Engineer: The target is a protein tyrosine phosphatase: MIKVLFVCLGNICRSPMAEAVFQNMIDTAGLSDQISIDSAGTGSWHIGEPAHRGTRAVLKKHNIDYTGSARQITRDDLNSFDYILAMDQSSLSNIRRLVNGTQAEIALFLHYAHKDGIVNTETVPDPYYDGRFDDVYDLVNKGCQALLKQIRATHHL

The starting minibinder is: QSRVALEVADGRARVRVDDREYVFEPLPGELRFLERRRVAPPSPEESSPNQASYEADGYLYQAMPTPEGDAYLDRMDLRTGRSIHRTARIQ

Here is the predicted structure of the unmutated complex.
Amino acid sequence: MIKVLFVCLGNICRSPMAEAVFQNMIDTAGLSDQISIDSAGTGSWHIGEPAHRGTRAVLKKHNIDYTGSARQITRDDLNSFDYILAMDQSSLSNIRRLVNGTQAEIALFLHYAHKDGIVNTETVPDPYYDGRFDDVYDLVNKGCQALLKQIRATHHL
Amino acid sequence: QSRVALEVADGRARVRVDDREYVFEPLPGELRFLERRRVAPPSPEESSPNQASYEADGYLYQAMPTPEGDAYLDRMDLRTGRSIHRTARIQ
């Protein structure tokens, strides 16, 4: 089982969106028996909350369900996930400060899409304040496509 | 978009969000909100969009503005991964 964790600050906007979009791709590709997906936040102040209304709305627009609740990243996550993918540099830096030895690939979520020339940025902007959830969805979708391609190639799926 | 700066020194955690500063006192098991005051906005070099982090004394502090115009402060103990948090709401 290949385990993938998406991480942002609050776990209500970006990382739930990435989790939902990637789960939909995995299901469509028939890989749900081989890839497990979750999301978490580096902060604690949204724990227990559903995904942001804007994230839920854009997912519904694309016929993607999401019913998860926000949680904070744990030290156990760092030892149990194969991919820990931060939505931006701040989250990446904070994850690395918590690491104490791991086999996980810890990287920016958009690293693979940026490397492949599909996007021109390695960070996903936070829609929490400006409401640009559609723009974030487009980046997240492209990021998930490149990530799936990378995982399939690396793990011969 | 808000410019956020965070500094922890001299027994105080100072969160600046644009032209406001929120001062907290980090205590064992608690983050006490002390005051809000008007300040010069932080420079782009001293601040980040919408969030800031600061590592001190084995803790990772993270701050962000709220939609209501206040601030959140989170303090994670890096040895355990456990956090506490506080909002700077006027109550």
């Amino acid at each position: 089982m290949i385990k993938v964790l998406f991480v942002c600050l609050g776990n209500i906007c970006r990382s739930p969106m990435a989790e939902a979009v990637f789960q939909n791709m995995i299901d469509t590709a028939g890989l749900s028996d081989q890839i497990s997906i979750d999301s978490a936040g580096t902060g604690s102040w949204h724990i227990g909350e559903p995904a942001h209304r804007g994230t839920r709305a854009v997912l519904k627009k694309h016929n993607i369900d999401y019913t998860g609740s926000a949680r904070q990243i744990t030290r156990d996550d760092l030892n149990s996930f194969d991919y820990i993918l931060a939505m931006d540099q701040s989250s990446l830096s904070n994850i690395r400060r918590l690491v104490n030895g791991t086999q996980a690939e810890i990287a920016l979520f958009l690293h693979y899409a940026h490397k492949d020339g599909i996007v021109n940025t390695e960070t996903v902007p936070d829609p929490y304040y400006d409401g640009r959830f559609d723009d974030v969805y487009d980046l997240v979708n492209k990021g998930c496509q490149a990530l799936l391609k990378q995982i399939r190639a690396t793990h011969h799926l | 978009q808000s410019r956020v700066a965070l500094e922890v020194a001299d027994g105080r955690a100072r969160v600046r969000v644009d032209d406001r500063e929120y001062v907290f006192e980090p205590l064992p098991g608690e983050l006490r909100f002390l005051e809000r005051r008007r300040v010069a906005p932080p420079s782009p070099e001293e601040s980040s969009p919408n969030q800031a982090s600061y590592e001190a004394d084995g803790y990772l502090y993270q701050a962000m503005p709220t939609p209501e115009g206040d601030a959140y402060l989170d303090r994670m103990d890096l040895r355990t991964g456990r956090s506490i948090h506080r909002t700077a709401r006027i109550q």

Analyst: All structures and binding effects here are predicted by computation, not measured.

Engineer: The first trial is D74E. On strand 7, binder D74 hydrogen-bonds to target S44, including its backbone, and rests against target W45. What happens?

Analyst: It comes out far behind in the prediction, with no reliable placement on the target. Glutamate keeps the charge, but its extra methylene probably pushes the carboxylate out of position.

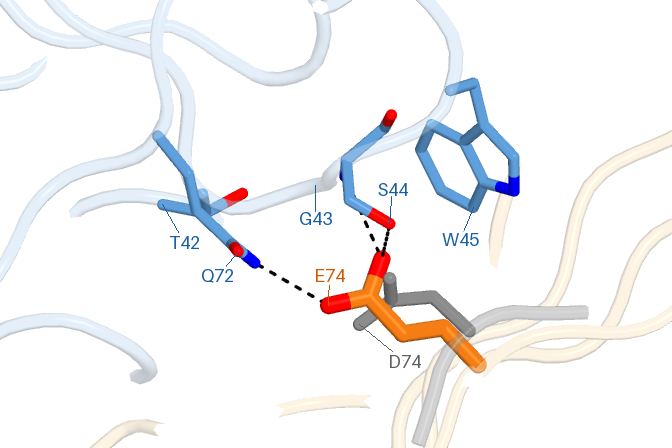
Binder substitution D74E, with the old side chain gray, the new one orange, and target T42, G43, S44, W45 and Q72 blue. Throughout, dashed lines are the polar contacts of just the one model drawn; the text counts only contacts that most of the models share.

Engineer: What about A71V? Binder A71, on the same strand, has no consistent contact with the target.

Analyst: That comes out ahead in the prediction and becomes the baseline, the design that substitutions are added to and compared with. Valine makes no consistent contact either, so contacts don't explain the gain. Its preference for strands may steady the binder's sheet.

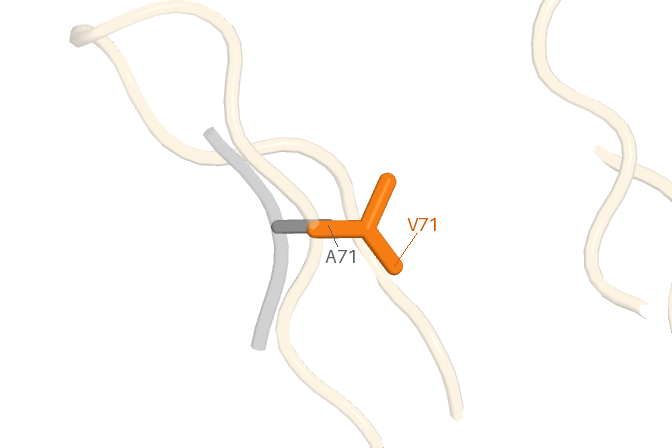
Binder substitution A71V, with no target residue near enough to show.

Engineer: Binder P26, on strand 3, also lacks a lasting target contact. How does P26V fare?

Analyst: The prediction puts it far behind, so proline stays. No dependable complex emerges, and the contacts offer no reason. Proline restricts the backbone, which may help shape the fold here.

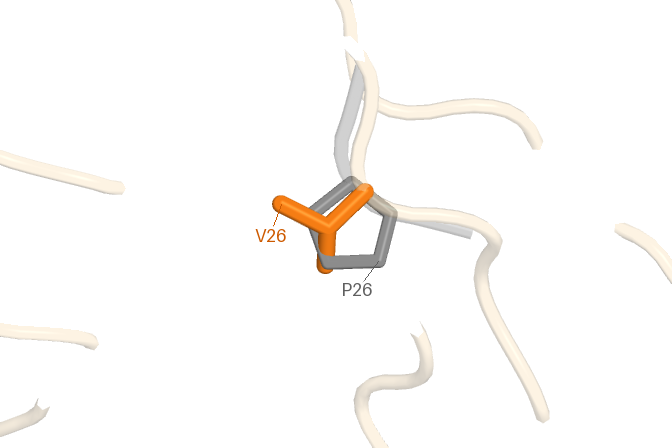
Binder variant P26V overlaid on the earlier design's pose, with no target residue close enough to draw.

Engineer: Binder M76, on strand 7, lies against target Q72 and L98. What does M76F do?

Analyst: It falls far behind the baseline, and its predicted placement becomes uncertain. A rigid ring may not fit where flexible methionine can bend between its neighbours.

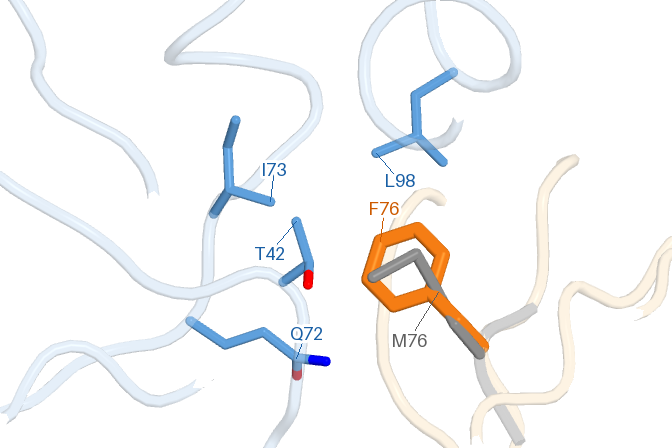
Binder substitution M76F beside target T42, Q72, I73 and L98.

Engineer: Next is D74E again, now with A71V present. Binder D74 still bonds to target S44 and touches target W45. And the result?

Analyst: Again it comes out far behind in the prediction, without a reliable bound arrangement. The valine apparently does not make the longer acid acceptable.

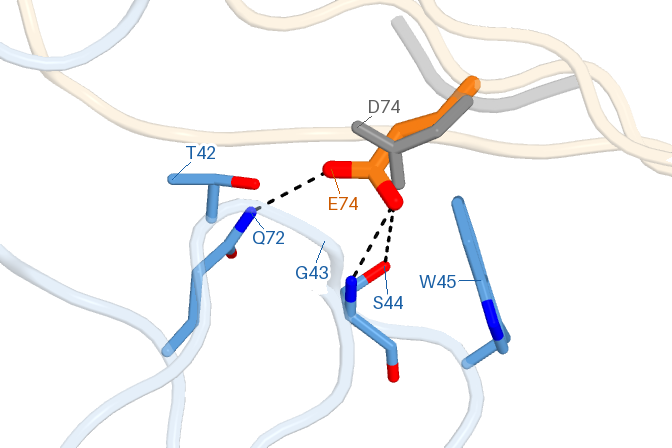
Binder substitution D74E beside target T42, G43, S44, W45 and Q72.

Engineer: On strand 6, binder P65 hydrogen-bonds through its backbone to target Y129. How does P65Q compare?

Analyst: It comes out ahead in the prediction and joins A71V in the baseline. The backbone bond remains, while target Y129 gains a contact with binder P67 and loses one with binder M64. Removing proline may let this stretch settle better against the tyrosine.

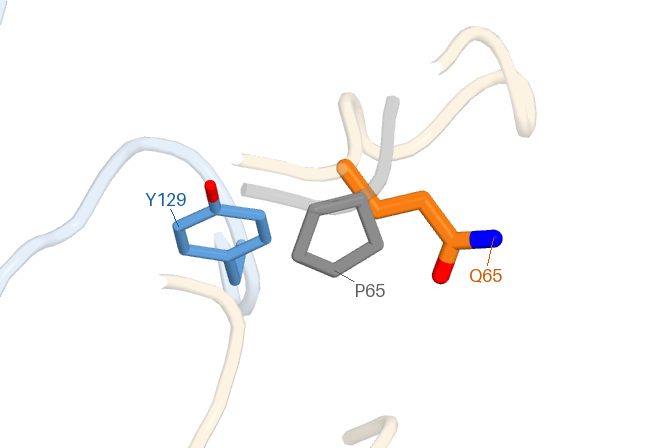
Binder substitution P65Q beside target Y129.

Engineer: Binder L78, in a loop, makes a backbone hydrogen bond to target R75 and nestles against target R97 and L98. What about L78S?

Analyst: That lands far behind in the prediction, and no trustworthy pose remains. Serine could offer the same backbone bond, so the likely cost is losing leucine's nonpolar surface against the target helix.

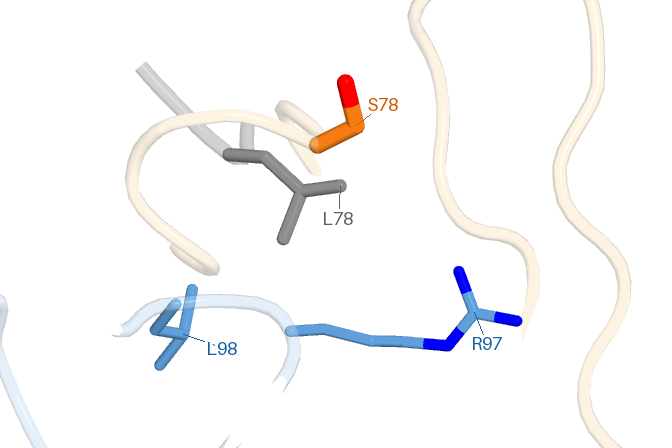
Binder substitution L78S beside target R97 and L98.

Engineer: And D74N? In this baseline, binder D74 hydrogen-bonds to target S44 and lies against target W45.

Analyst: The prediction leaves it far behind, with no convincing complex. Asparagine keeps the size but loses the charge, while glutamate keeps the charge but adds length. Together they suggest that this site needs a short carboxylate.

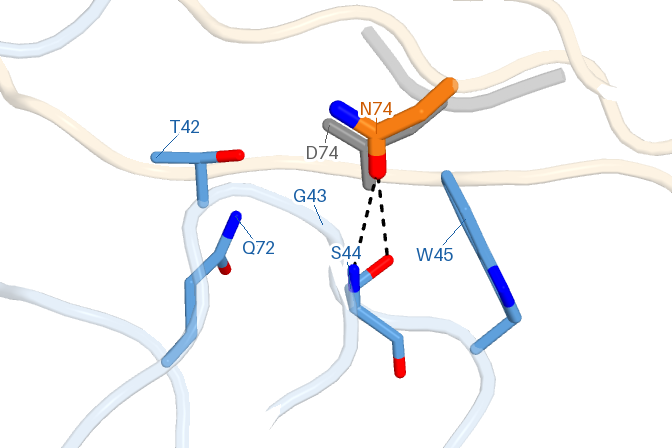
Binder substitution D74N beside target T42, G43, S44, W45 and Q72.

Engineer: Binder T66, on strand 6, only grazes target Y128 and Y129. What comes of T66L?

Analyst: It comes out behind in the prediction. Leucine does settle against target Y128, so added contact alone doesn't account for the result. Threonine's branching near the backbone may suit this strand better.

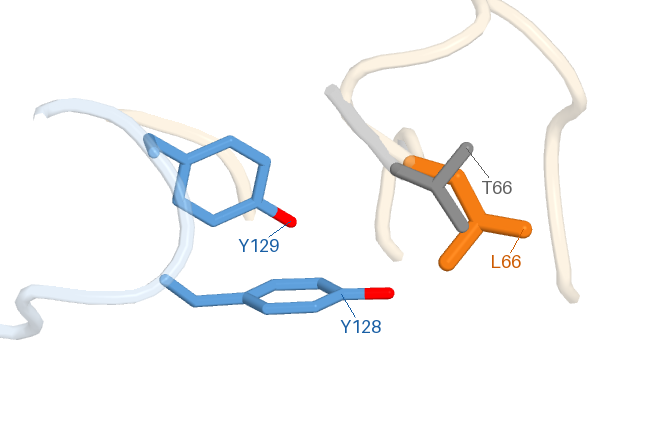
Binder substitution T66L beside target Y128 and Y129.

Engineer: How about Q65L, where binder Q65 holds the backbone bond to target Y129?

Analyst: It comes out about level in the prediction, and the baseline keeps glutamine. The bond persists. Since polar glutamine and nonpolar leucine do similarly, the earlier gain probably reflects the removal of proline.

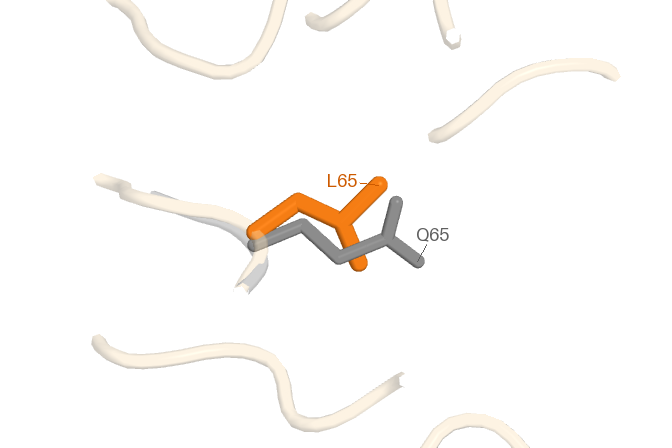
Binder substitution Q65L, with no target residue near enough to show.

Engineer: Binder L60, also on strand 6, leans on target N94 and R97. What happens with L60H?

Analyst: In the prediction it falls far behind. Histidine still touches both residues and adds hydrogen bonds to them. However, binder Q62 loses its bonds to target N94 and the target T42 backbone, and binder L78 loses contact with target R97. The new bonds seem to come at the expense of the surrounding fit.

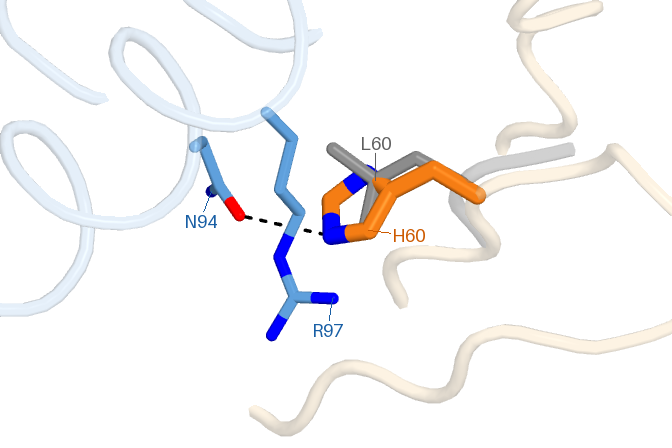
Binder substitution L60H beside target N94 and R97.

Engineer: Binder Q62 itself hydrogen-bonds to target T42, its backbone and target N94, and lies against target T42 and W45. Where does Q62S land?

Analyst: Behind the baseline in the prediction. Only the contact with target W45 survives. Serine is probably too short to bridge the target's loop and helix as glutamine does.

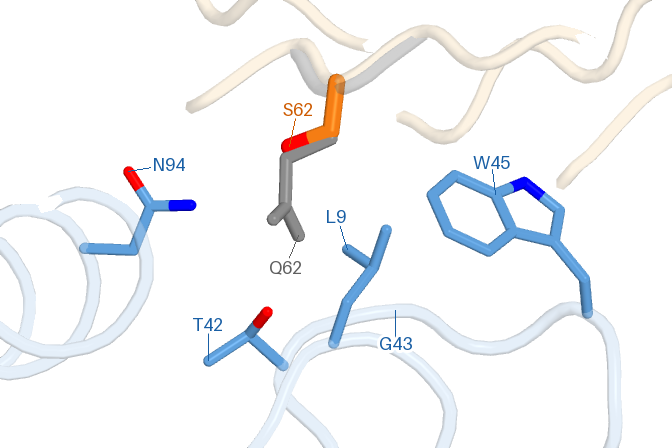
Binder substitution Q62S beside target L9, T42, G43, W45 and N94.

Engineer: On strand 7, binder Y72 sits against target W45. What does Y72L give?

Analyst: It comes out ahead in the prediction, making the baseline P65Q+A71V+Y72L. Leucine keeps the contact with target W45, so the gain involves no new partner. A smaller nonpolar side chain may simply fit the tryptophan more comfortably.

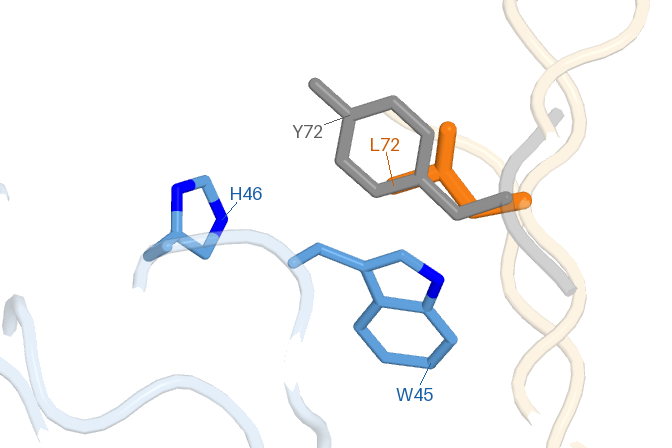
Binder substitution Y72L beside target W45 and H46.

Engineer: Next door, binder L73 makes a backbone hydrogen bond to target W45. How does L73F do?

Analyst: The prediction places it behind, so leucine stays. The bond disappears, and phenylalanine only brushes target W45. The larger side chain may shift the strand enough to break a bond made by the backbone.

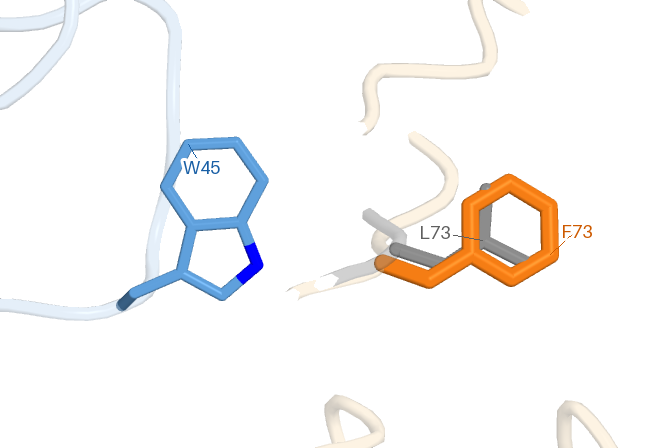
Binder substitution L73F beside target W45.

Engineer: What about L78F? Binder L78 still has its backbone bond to target R75 and its packing against target R97 and L98.

Analyst: It comes out behind in the prediction. Phenylalanine keeps the bond and the contact with target L98, but target R97 loses both its packing here and its salt bridge to binder E55. The ring may displace the arginine. Serine's larger setback suggests that nonpolar bulk matters here, with leucine's shape fitting better than a ring.

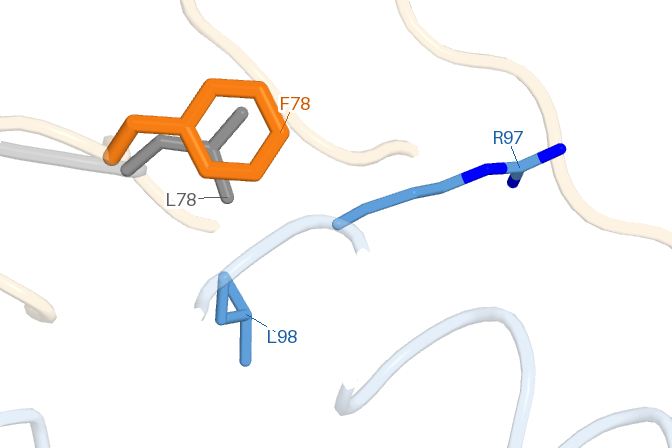
Binder substitution L78F beside target R97 and L98.

Engineer: Which design is best overall?

Analyst: P65Q+A71V+Y72L, which comes out far ahead of the start in the prediction and has a confidently modelled interface. Its sequence is: QSRVALEVADGRARVRVDDREYVFEPLPGELRFLERRRVAPPSPEESSPNQASYEADGYLYQAMQTPEGDVLLDRMDLRTGRSIHRTARIQ

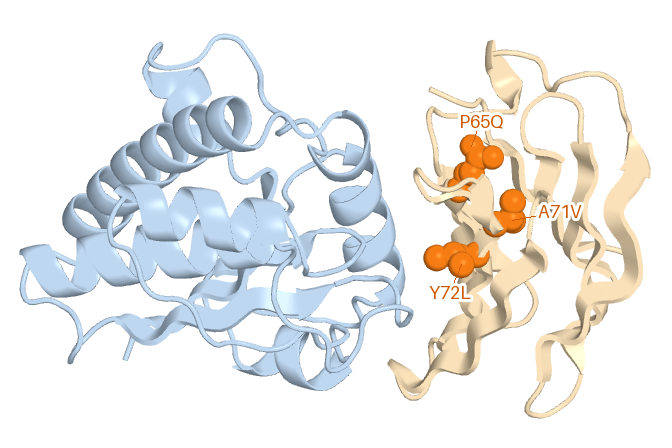
The whole final complex, with the target pale blue, the binder pale orange, and the side chains changed by P65Q+A71V+Y72L as orange spheres.

Engineer: So what does this target want from a binder?

Analyst: The predictions favor a sheet that surrounds target W45 with close packing and well-placed hydrogen bonds. Binder M64 and L72 supply nonpolar surface, and binder L73 supplies a backbone bond. Binder position 74 favors aspartate for bonding to target S44, and position 62 favors glutamine's reach between target T42 and N94.

Along the target helix carrying N94, R97 and L98, they favor leucine at binder positions 60 and 78 and flexible methionine at 76. Near target Y129, binder position 65 bonds through its backbone and accepts glutamine or leucine. Valine is favored at binder position 71, probably indirectly. Binder E55 pairs with target R97, and binder H85 meets target S44 and W45, though these two, like binder M64, are untested by substitution.

The predictions argue against lengthening or neutralizing binder D74, shrinking binder Q62 or L78 to serine, and introducing P26V or T66L. They also disfavor histidine at binder position 60 and phenylalanine at 73, 76 or 78. Above all, they favor preserving the existing network over adding a contact that disturbs it.